Designing a minibinder against a cyanobacterial universal stress protein

The starting design is an 88-residue, mostly helical minibinder that lies across the loops, a helix and a strand of its target, a universal stress protein from Cyanobacteriota. All structures and binding outcomes here are computational estimates, and none has been measured.

Target sequence: MPQKILVAVDESPFAEIVFDQALKMANAFQSSLMVLHVLSLDEESSPQMPLAASGPGSYVVLETAVMDAYQERWQEYEEKGVTQLQSFTDRATQAGIATEFSQLSGRPGKVICNLAKNWQADLIVVGRRGRSGFGEFFLGSVSTYVVHHAPCPVMVVPAKTST

Starting binder sequence: SNEVKVDKEEVYEIAKNHIYDKFSELREETGTARMSKKDIESIIDETLAHYKDEFTEKQLEVLKEYIRKLVYLLVTPLQRGERRNPLN

Co-folded model of the target and the binder:
Amino acid sequence: MPQKILVAVDESPFAEIVFDQALKMANAFQSSLMVLHVLSLDEESSPQMPLAASGPGSYVVLETAVMDAYQERWQEYEEKGVTQLQSFTDRATQAGIATEFSQLSGRPGKVICNLAKNWQADLIVVGRRGRSGFGEFFLGSVSTYVVHHAPCPVMVVPAKTST
Amino acid sequence: SNEVKVDKEEVYEIAKNHIYDKFSELREETGTARMSKKDIESIIDETLAHYKDEFTEKQLEVLKEYIRKLVYLLVTPLQRGERRNPLN
């Protein structure tokens, strides 16, 4: 029976489904919950660096306006992530589940596995990431890494299928 | 003039991978991902090393300053993003 459940969420709408499954597990087994958001340079929700604006083989110039815009988008991404973590944590606490959250930076799969090891998670809950209209049955890069490297069992939550 | 042309997406990917590797190393060694100025200089030098045979020394100096700006732009928010809210 899991005593410590680590759930990893991103800023997509799918995060709600992933969190709900983790909360159901925690409630069923009276586990404590850690909600993790990994700030990453590689996620779809991550700010994009506008590197191709000058065309192929561009001069090595990083304009102040580009840097400022990127910093603003990063701050928004970071703040949205914390707001989401607080919302999930509040819901879990209202359900009687002892809950913490973490926002960490790096490669999501490595960060998830490292936190699971150091926090001694008994279960990791992650989403399956597939592209629309392609690869709906494939694991995303994060869930693939976590399944192969996790120090404990992993629950991979699929996207809902419309009825 | 003395400006350098590169594939900026390639430079970004190389820098990104060195940044990620350094975060992983620090987290494993210390439990936190706090980069020193020396750590950041290492990332800059490792990224620049991928181009050492393509450019003159003056061109590498120009490219190094671009890489420096890029690395600081990427690392600063990642370091700021380390947070934990303990149980109450």

The binder's N-terminal loop pairs backbone to backbone with target S58 and V60. Its first helix runs past target L51, L41 and D42 toward R107 and N114. Its third helix rests against target V60 to L62, Y70 and W74, and a short strand near its C-terminus pairs with target F101 and Q103. Each candidate is made from the best design so far and compared with it.

What does N17Q+N85Q do? Binder N17, in the first helix, hydrogen bonds to target R107, while N85, in the strand, pairs with the backbone of target F101 and leans on that residue. Predicted affinity is essentially unchanged, and the starting design stays. Both glutamines keep the old contacts, probably because they offer the same amide on a slightly longer arm.

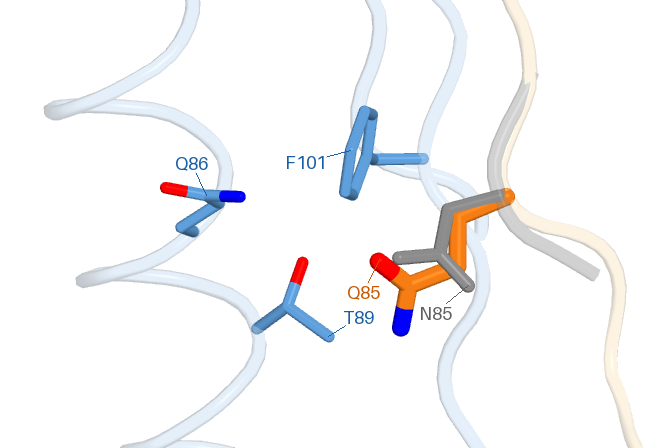
N85Q is shown with target Q86, T89 and F101, with the old side chain gray, the new one orange and the target's residues blue. In every panel, a dashed line is a polar contact in that particular model; a bond that most other predictions lack is treated as absent in the text.

How does the charge reversal E9K fare? Binder E9, early in the first helix, rests against target L51. The candidate performs about as well in silico and is not kept. Lysine only grazes target L51 and S54, and with no charged partner there, the sign of the charge seems to matter little.

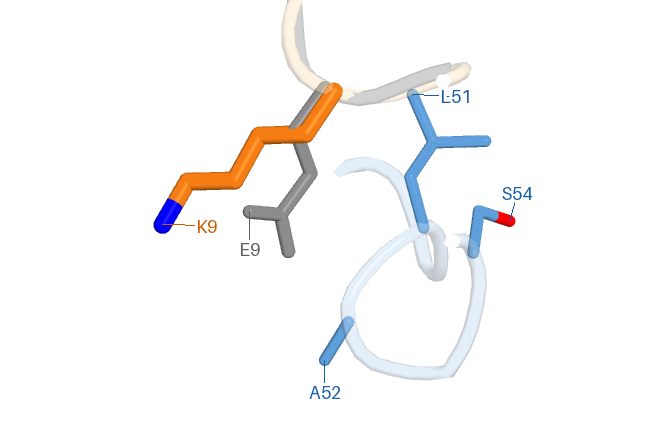
E9K is shown with target L51, A52 and S54.

What follows from S24E? Binder S24, in the first helix, just brushes target K110. Predicted affinity increases, and this becomes the best design so far. The glutamate forms salt bridges with target R107 and K110, although binder Y20 loses its packing against target L41. The likely reason for the gain is that a longer, negatively charged side chain reaches and complements two positive groups that serine leaves largely unused.

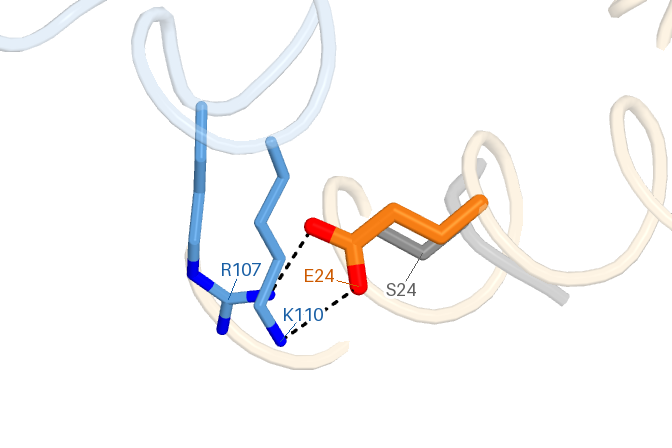
S24E is shown with target R107 and K110.

With E24 in place, what is the effect of E9R? In this model binder E9 makes only glancing contact with target A52. The predicted effect is neutral, so E9 stays. Arginine lies against target L51, but that contact appears to add little.

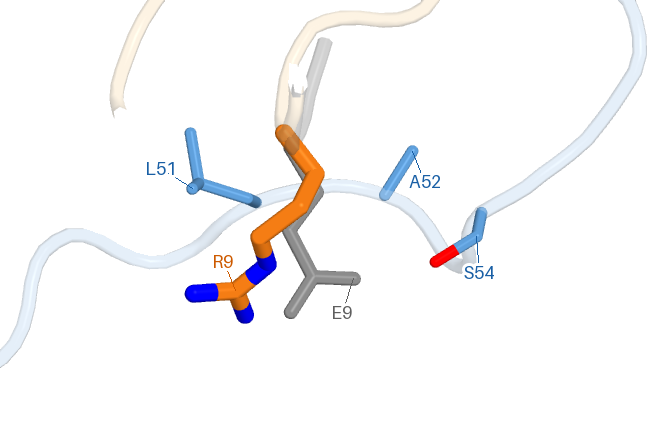
E9R is shown with target L51, A52 and S54.

How does N17Q+P77M compare? Binder N17 hydrogen bonds to target R107, and P77, in the third helix, sits against target W74. The candidate outperforms the best design so far in silico, and both substitutions are carried forward. Q17 keeps its hydrogen bond, while M77 spreads across target Y70, Q71 and W74. Binder Y20 regains contact with target L41 but loses hydrogen bonds to target S40 and D42. A flexible, nonpolar methionine plausibly covers this aromatic surface better than proline, though neither substitution is tested alone and the gain belongs to the pair.

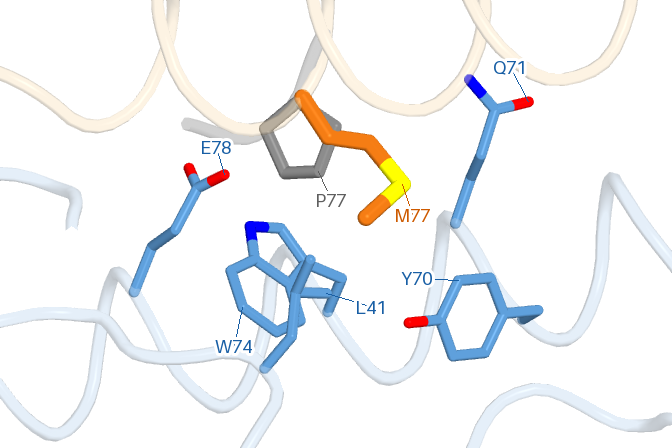
P77M is shown with target L41, Y70, Q71, W74 and E78.

What happens with K16R+Q17Y, at neighboring positions in the first helix? Binder K16 lies against target L41 and forms a salt bridge with target D42, and Q17 hydrogen bonds to target R107. Predicted affinity decreases, and the pair is dropped. Arginine preserves the lysine's contacts, whereas tyrosine loses the hydrogen bond and hardly reaches target R107. That lost bond is a possible cause, but the two effects cannot be separated.

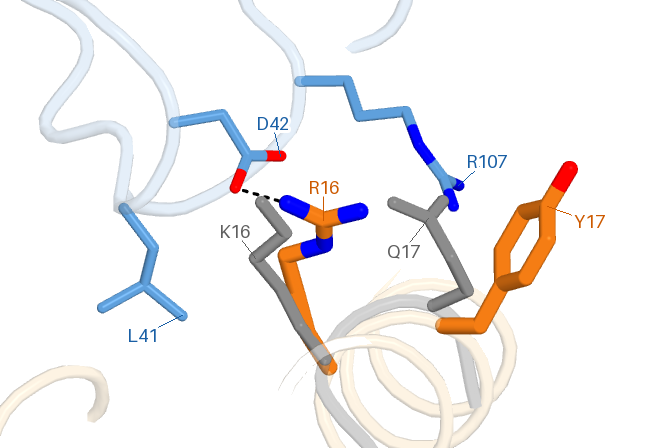
K16R and Q17Y are shown with target L41, D42 and R107.

What about K5H+N85E, one near each end of the binder? Binder K5 lies along target S58 and Y59, and N85 pairs with target F101. This candidate underperforms in silico and is set aside. E85 keeps the strand contacts, but H5 only skims target S58. Backbone pairing between binder V6 and target S58 disappears, as does the hydrogen bond from binder K8 to target V61. A loosened N-terminal loop could explain the decline, as could the new negative charge near target E100.

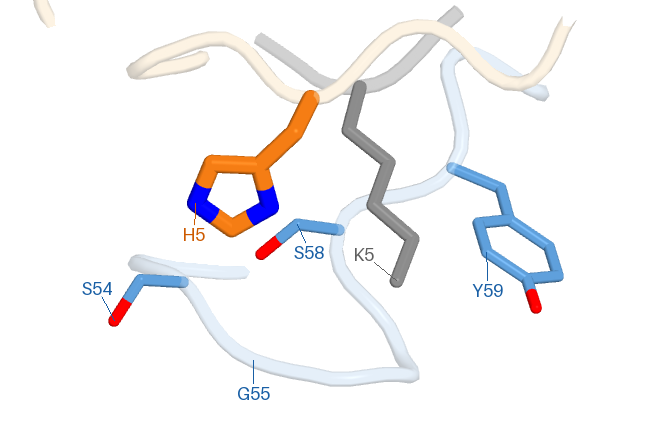
K5H is shown with target S54, G55, S58 and Y59.

How does E28L+L63A turn out? Binder E28, in the first helix, lightly touches target N114 and K117, while L63, in the third, grazes target V60. The predicted effect is negative, so neither is kept. L28 only brushes target N114, and A63 makes no lasting contact with the target. Such faint contacts explain little. Removing an acid near target K117 may cost some attraction, or shrinking the leucine may weaken the binder's own packing.

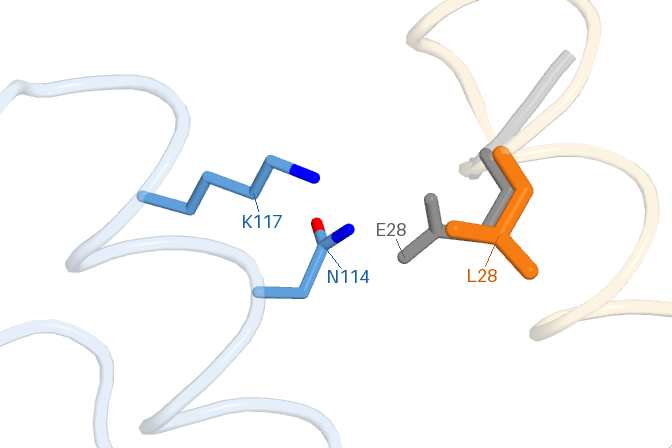
E28L is shown with target N114 and K117.

What is the result of R27Y? Binder R27, in the first helix, hydrogen bonds to the backbone of target S105. Predicted affinity decreases sharply, and arginine stays. Tyrosine also bonds to that backbone, but binder E82 loses both its hydrogen bond and its packing with target S105. One reading is that the flexible, positive arginine helps hold E82 in place, which a rigid, neutral ring cannot do. The contacts alone do not account for so large a drop.

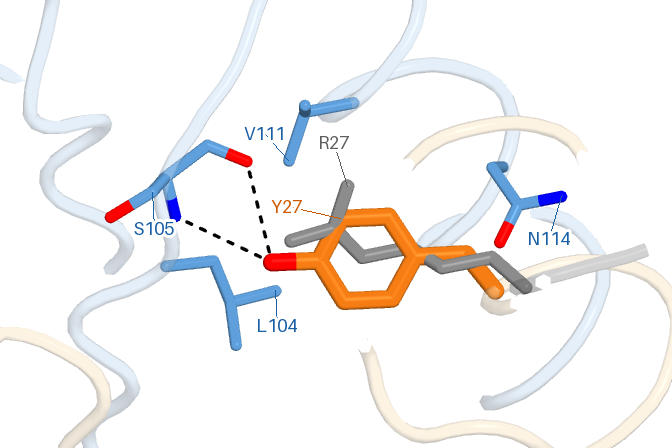
R27Y is shown with target L104, S105, V111 and N114.

What comes of lengthening an acid with D21E? Binder D21, in the first helix, forms a salt bridge with target R107. Predicted affinity holds about level, and D21 is retained. E21 gives up the bridge and only grazes target R107, while binder E28 gains a hydrogen bond to target N114. The bridge may be dispensable because binder E24 also supplies negative charge nearby.

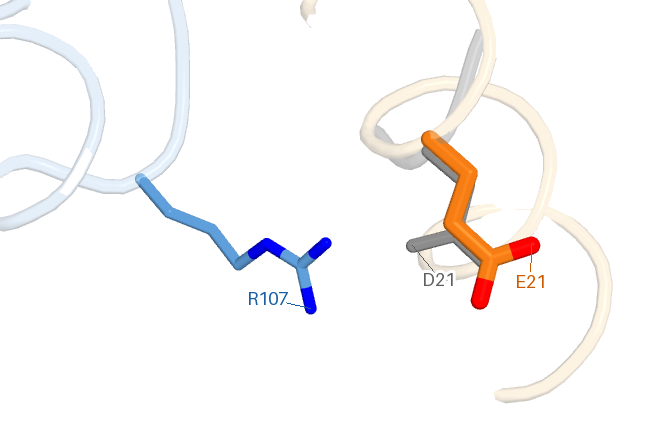
D21E is shown with target R107.

What does removing a hydroxyl with Y66F do? Binder Y66, in the third helix, lies against target V60, V61 and L62. The two designs perform alike in silico, so tyrosine remains. Phenylalanine covers the same residues, suggesting that the ring does the work on this nonpolar stretch.

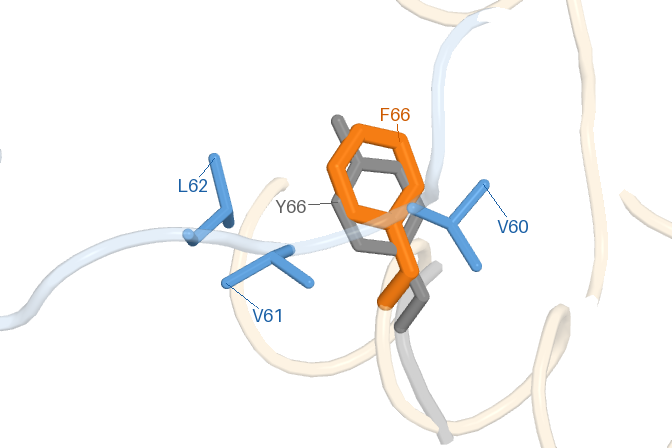
Y66F is shown with target V60, V61 and L62.

How do the two tyrosines of K8Y+N85Y fare? Binder K8, in the first helix, touches target S58 and hydrogen bonds to the backbone of target Y59 and V61, while N85 pairs with target F101. The pair is expected to reduce affinity and is discarded. Y85 keeps the strand contacts, and Y8 still touches target S58 but makes neither hydrogen bond. Binder E3 also lets go of target Y59, and binder V4 loses its backbone pairing with target V60. Lysine's amino group may help secure this region, although a cost from Y85 cannot be excluded.

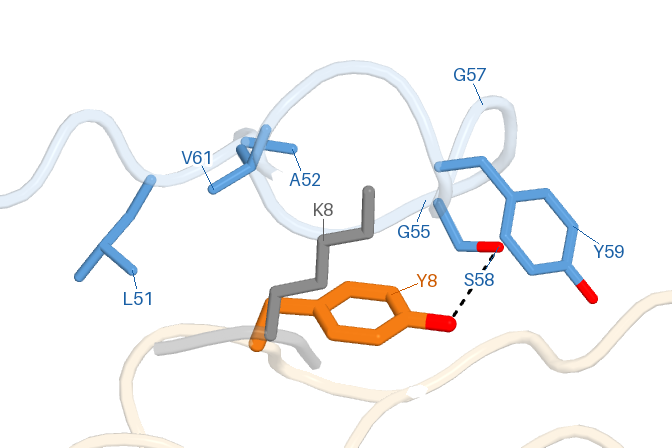
K8Y is shown with target L51, S58, Y59 and V61 among the surrounding residues.

What does F23Q change? Binder F23, in the first helix, has no consistent contact with the target in the best design so far. The substitution is expected to enhance affinity and is carried forward. Q23 hydrogen bonds to target S105. Binder E82 trades its packing against that serine for a further hydrogen bond to it, and binder M77 gains a backbone hydrogen bond to target W74. An amide probably suits the small, polar serine better than a ring that cannot make such bonds.

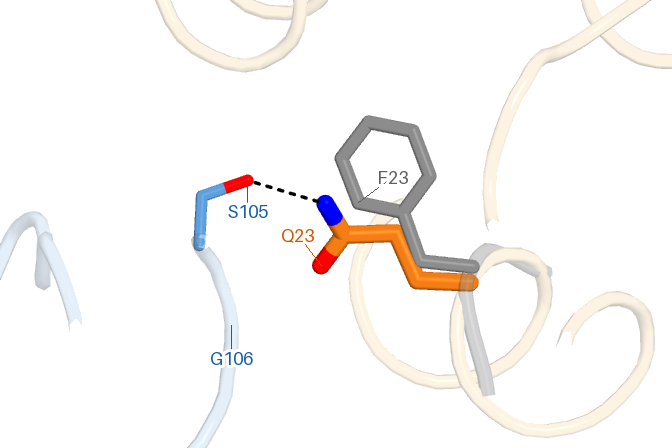
F23Q is shown with target S105 and G106.

With Q23 included, how does D7S compare? Binder D7, in the N-terminal loop, brushes target P56 and G57. The predicted effect is negligible, and D7 stays. Serine just grazes target G57, so neither side chain seems to contribute much.

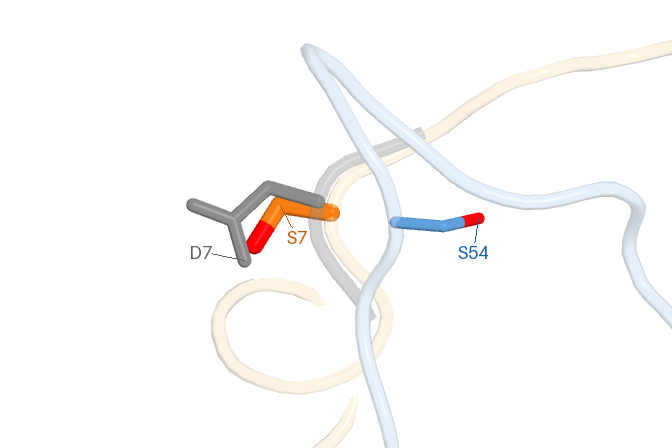
D7S is shown with target S54.

What happens when E57P puts a proline in the third helix? Binder E57 does not engage the target. Predicted affinity stays much the same, and the substitution is not adopted. P57 does not engage the target either. Proline often disrupts helices, but this position is probably close enough to the start of the helix to accommodate it.

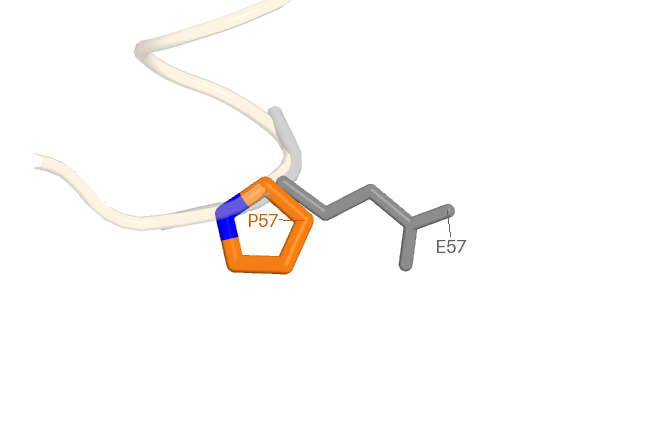
E57P is shown, with no target residue close enough to be drawn.

What is the effect of shortening a side chain with E9A? Binder E9 here rests against target L51. The candidate is on a par with the best design so far in silico, and E9 is kept. Alanine scarcely touches target L51. Since lysine and arginine are also neutral here, the position appears to demand no particular size or charge.

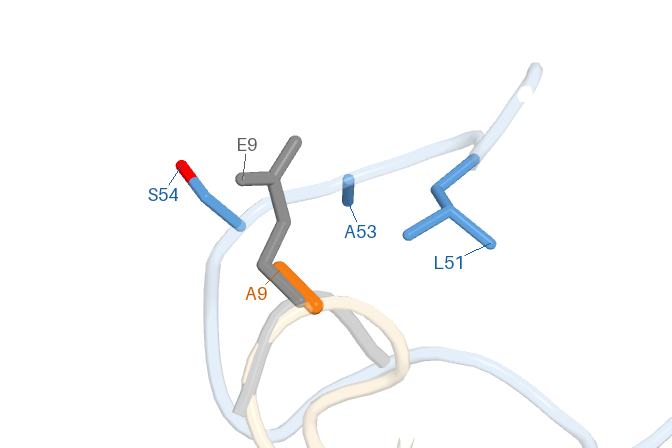
E9A is shown with target L51, A53 and S54.

The best design overall carries N17Q+F23Q+S24E+P77M. It outperforms the starting design in silico by a wide margin, and its interface is modelled with confidence.

Final binder sequence: SNEVKVDKEEVYEIAKQHIYDKQEELREETGTARMSKKDIESIIDETLAHYKDEFTEKQLEVLKEYIRKLVYLLVTMLQRGERRNPLN

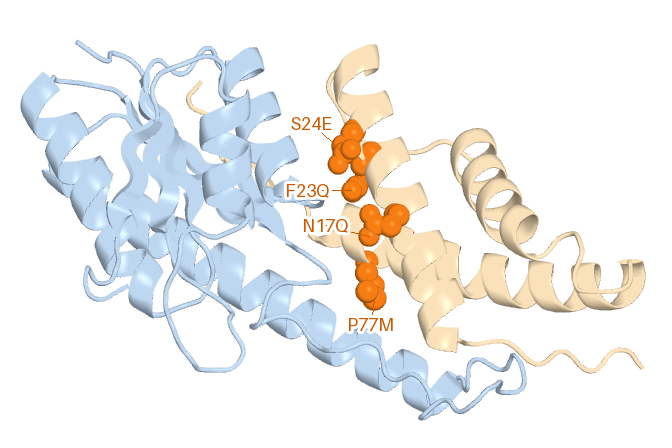
The whole final complex is shown with the target pale blue, the binder pale orange and the side chains that differ from the start as orange spheres.

Against this target, the predictions favor a well-matched polar face around target S105, R107 and K110. That means a glutamate at binder position 24 for the two positive charges, a glutamine at 23 to hydrogen bond with the serine, and an arginine at 27, with binder E82 also bonded to that serine. They favor methionine at binder position 77, over target Y70 and W74, together with an amide at 17 for target R107, a benefit seen only for the pair. Either tyrosine or phenylalanine at binder position 66 serves the nonpolar stretch from target V60 to L62.

The modelled interface also rests on binder K16 at target D42, binder Y20 and L78 around target L41, and backbone pairing at both ends of the binder, with K5 and K8 lying along the target's loop. Binder positions 7, 9, 21 and 57 tolerate the substitutions tried, without predicted gain. The predictions argue most strongly against tyrosine at binder position 27. With less certainty about which partner is responsible, they also disfavor K16R+Q17Y, E28L+L63A, and the two pairs that loosen the N-terminal loop, K5H+N85E and K8Y+N85Y.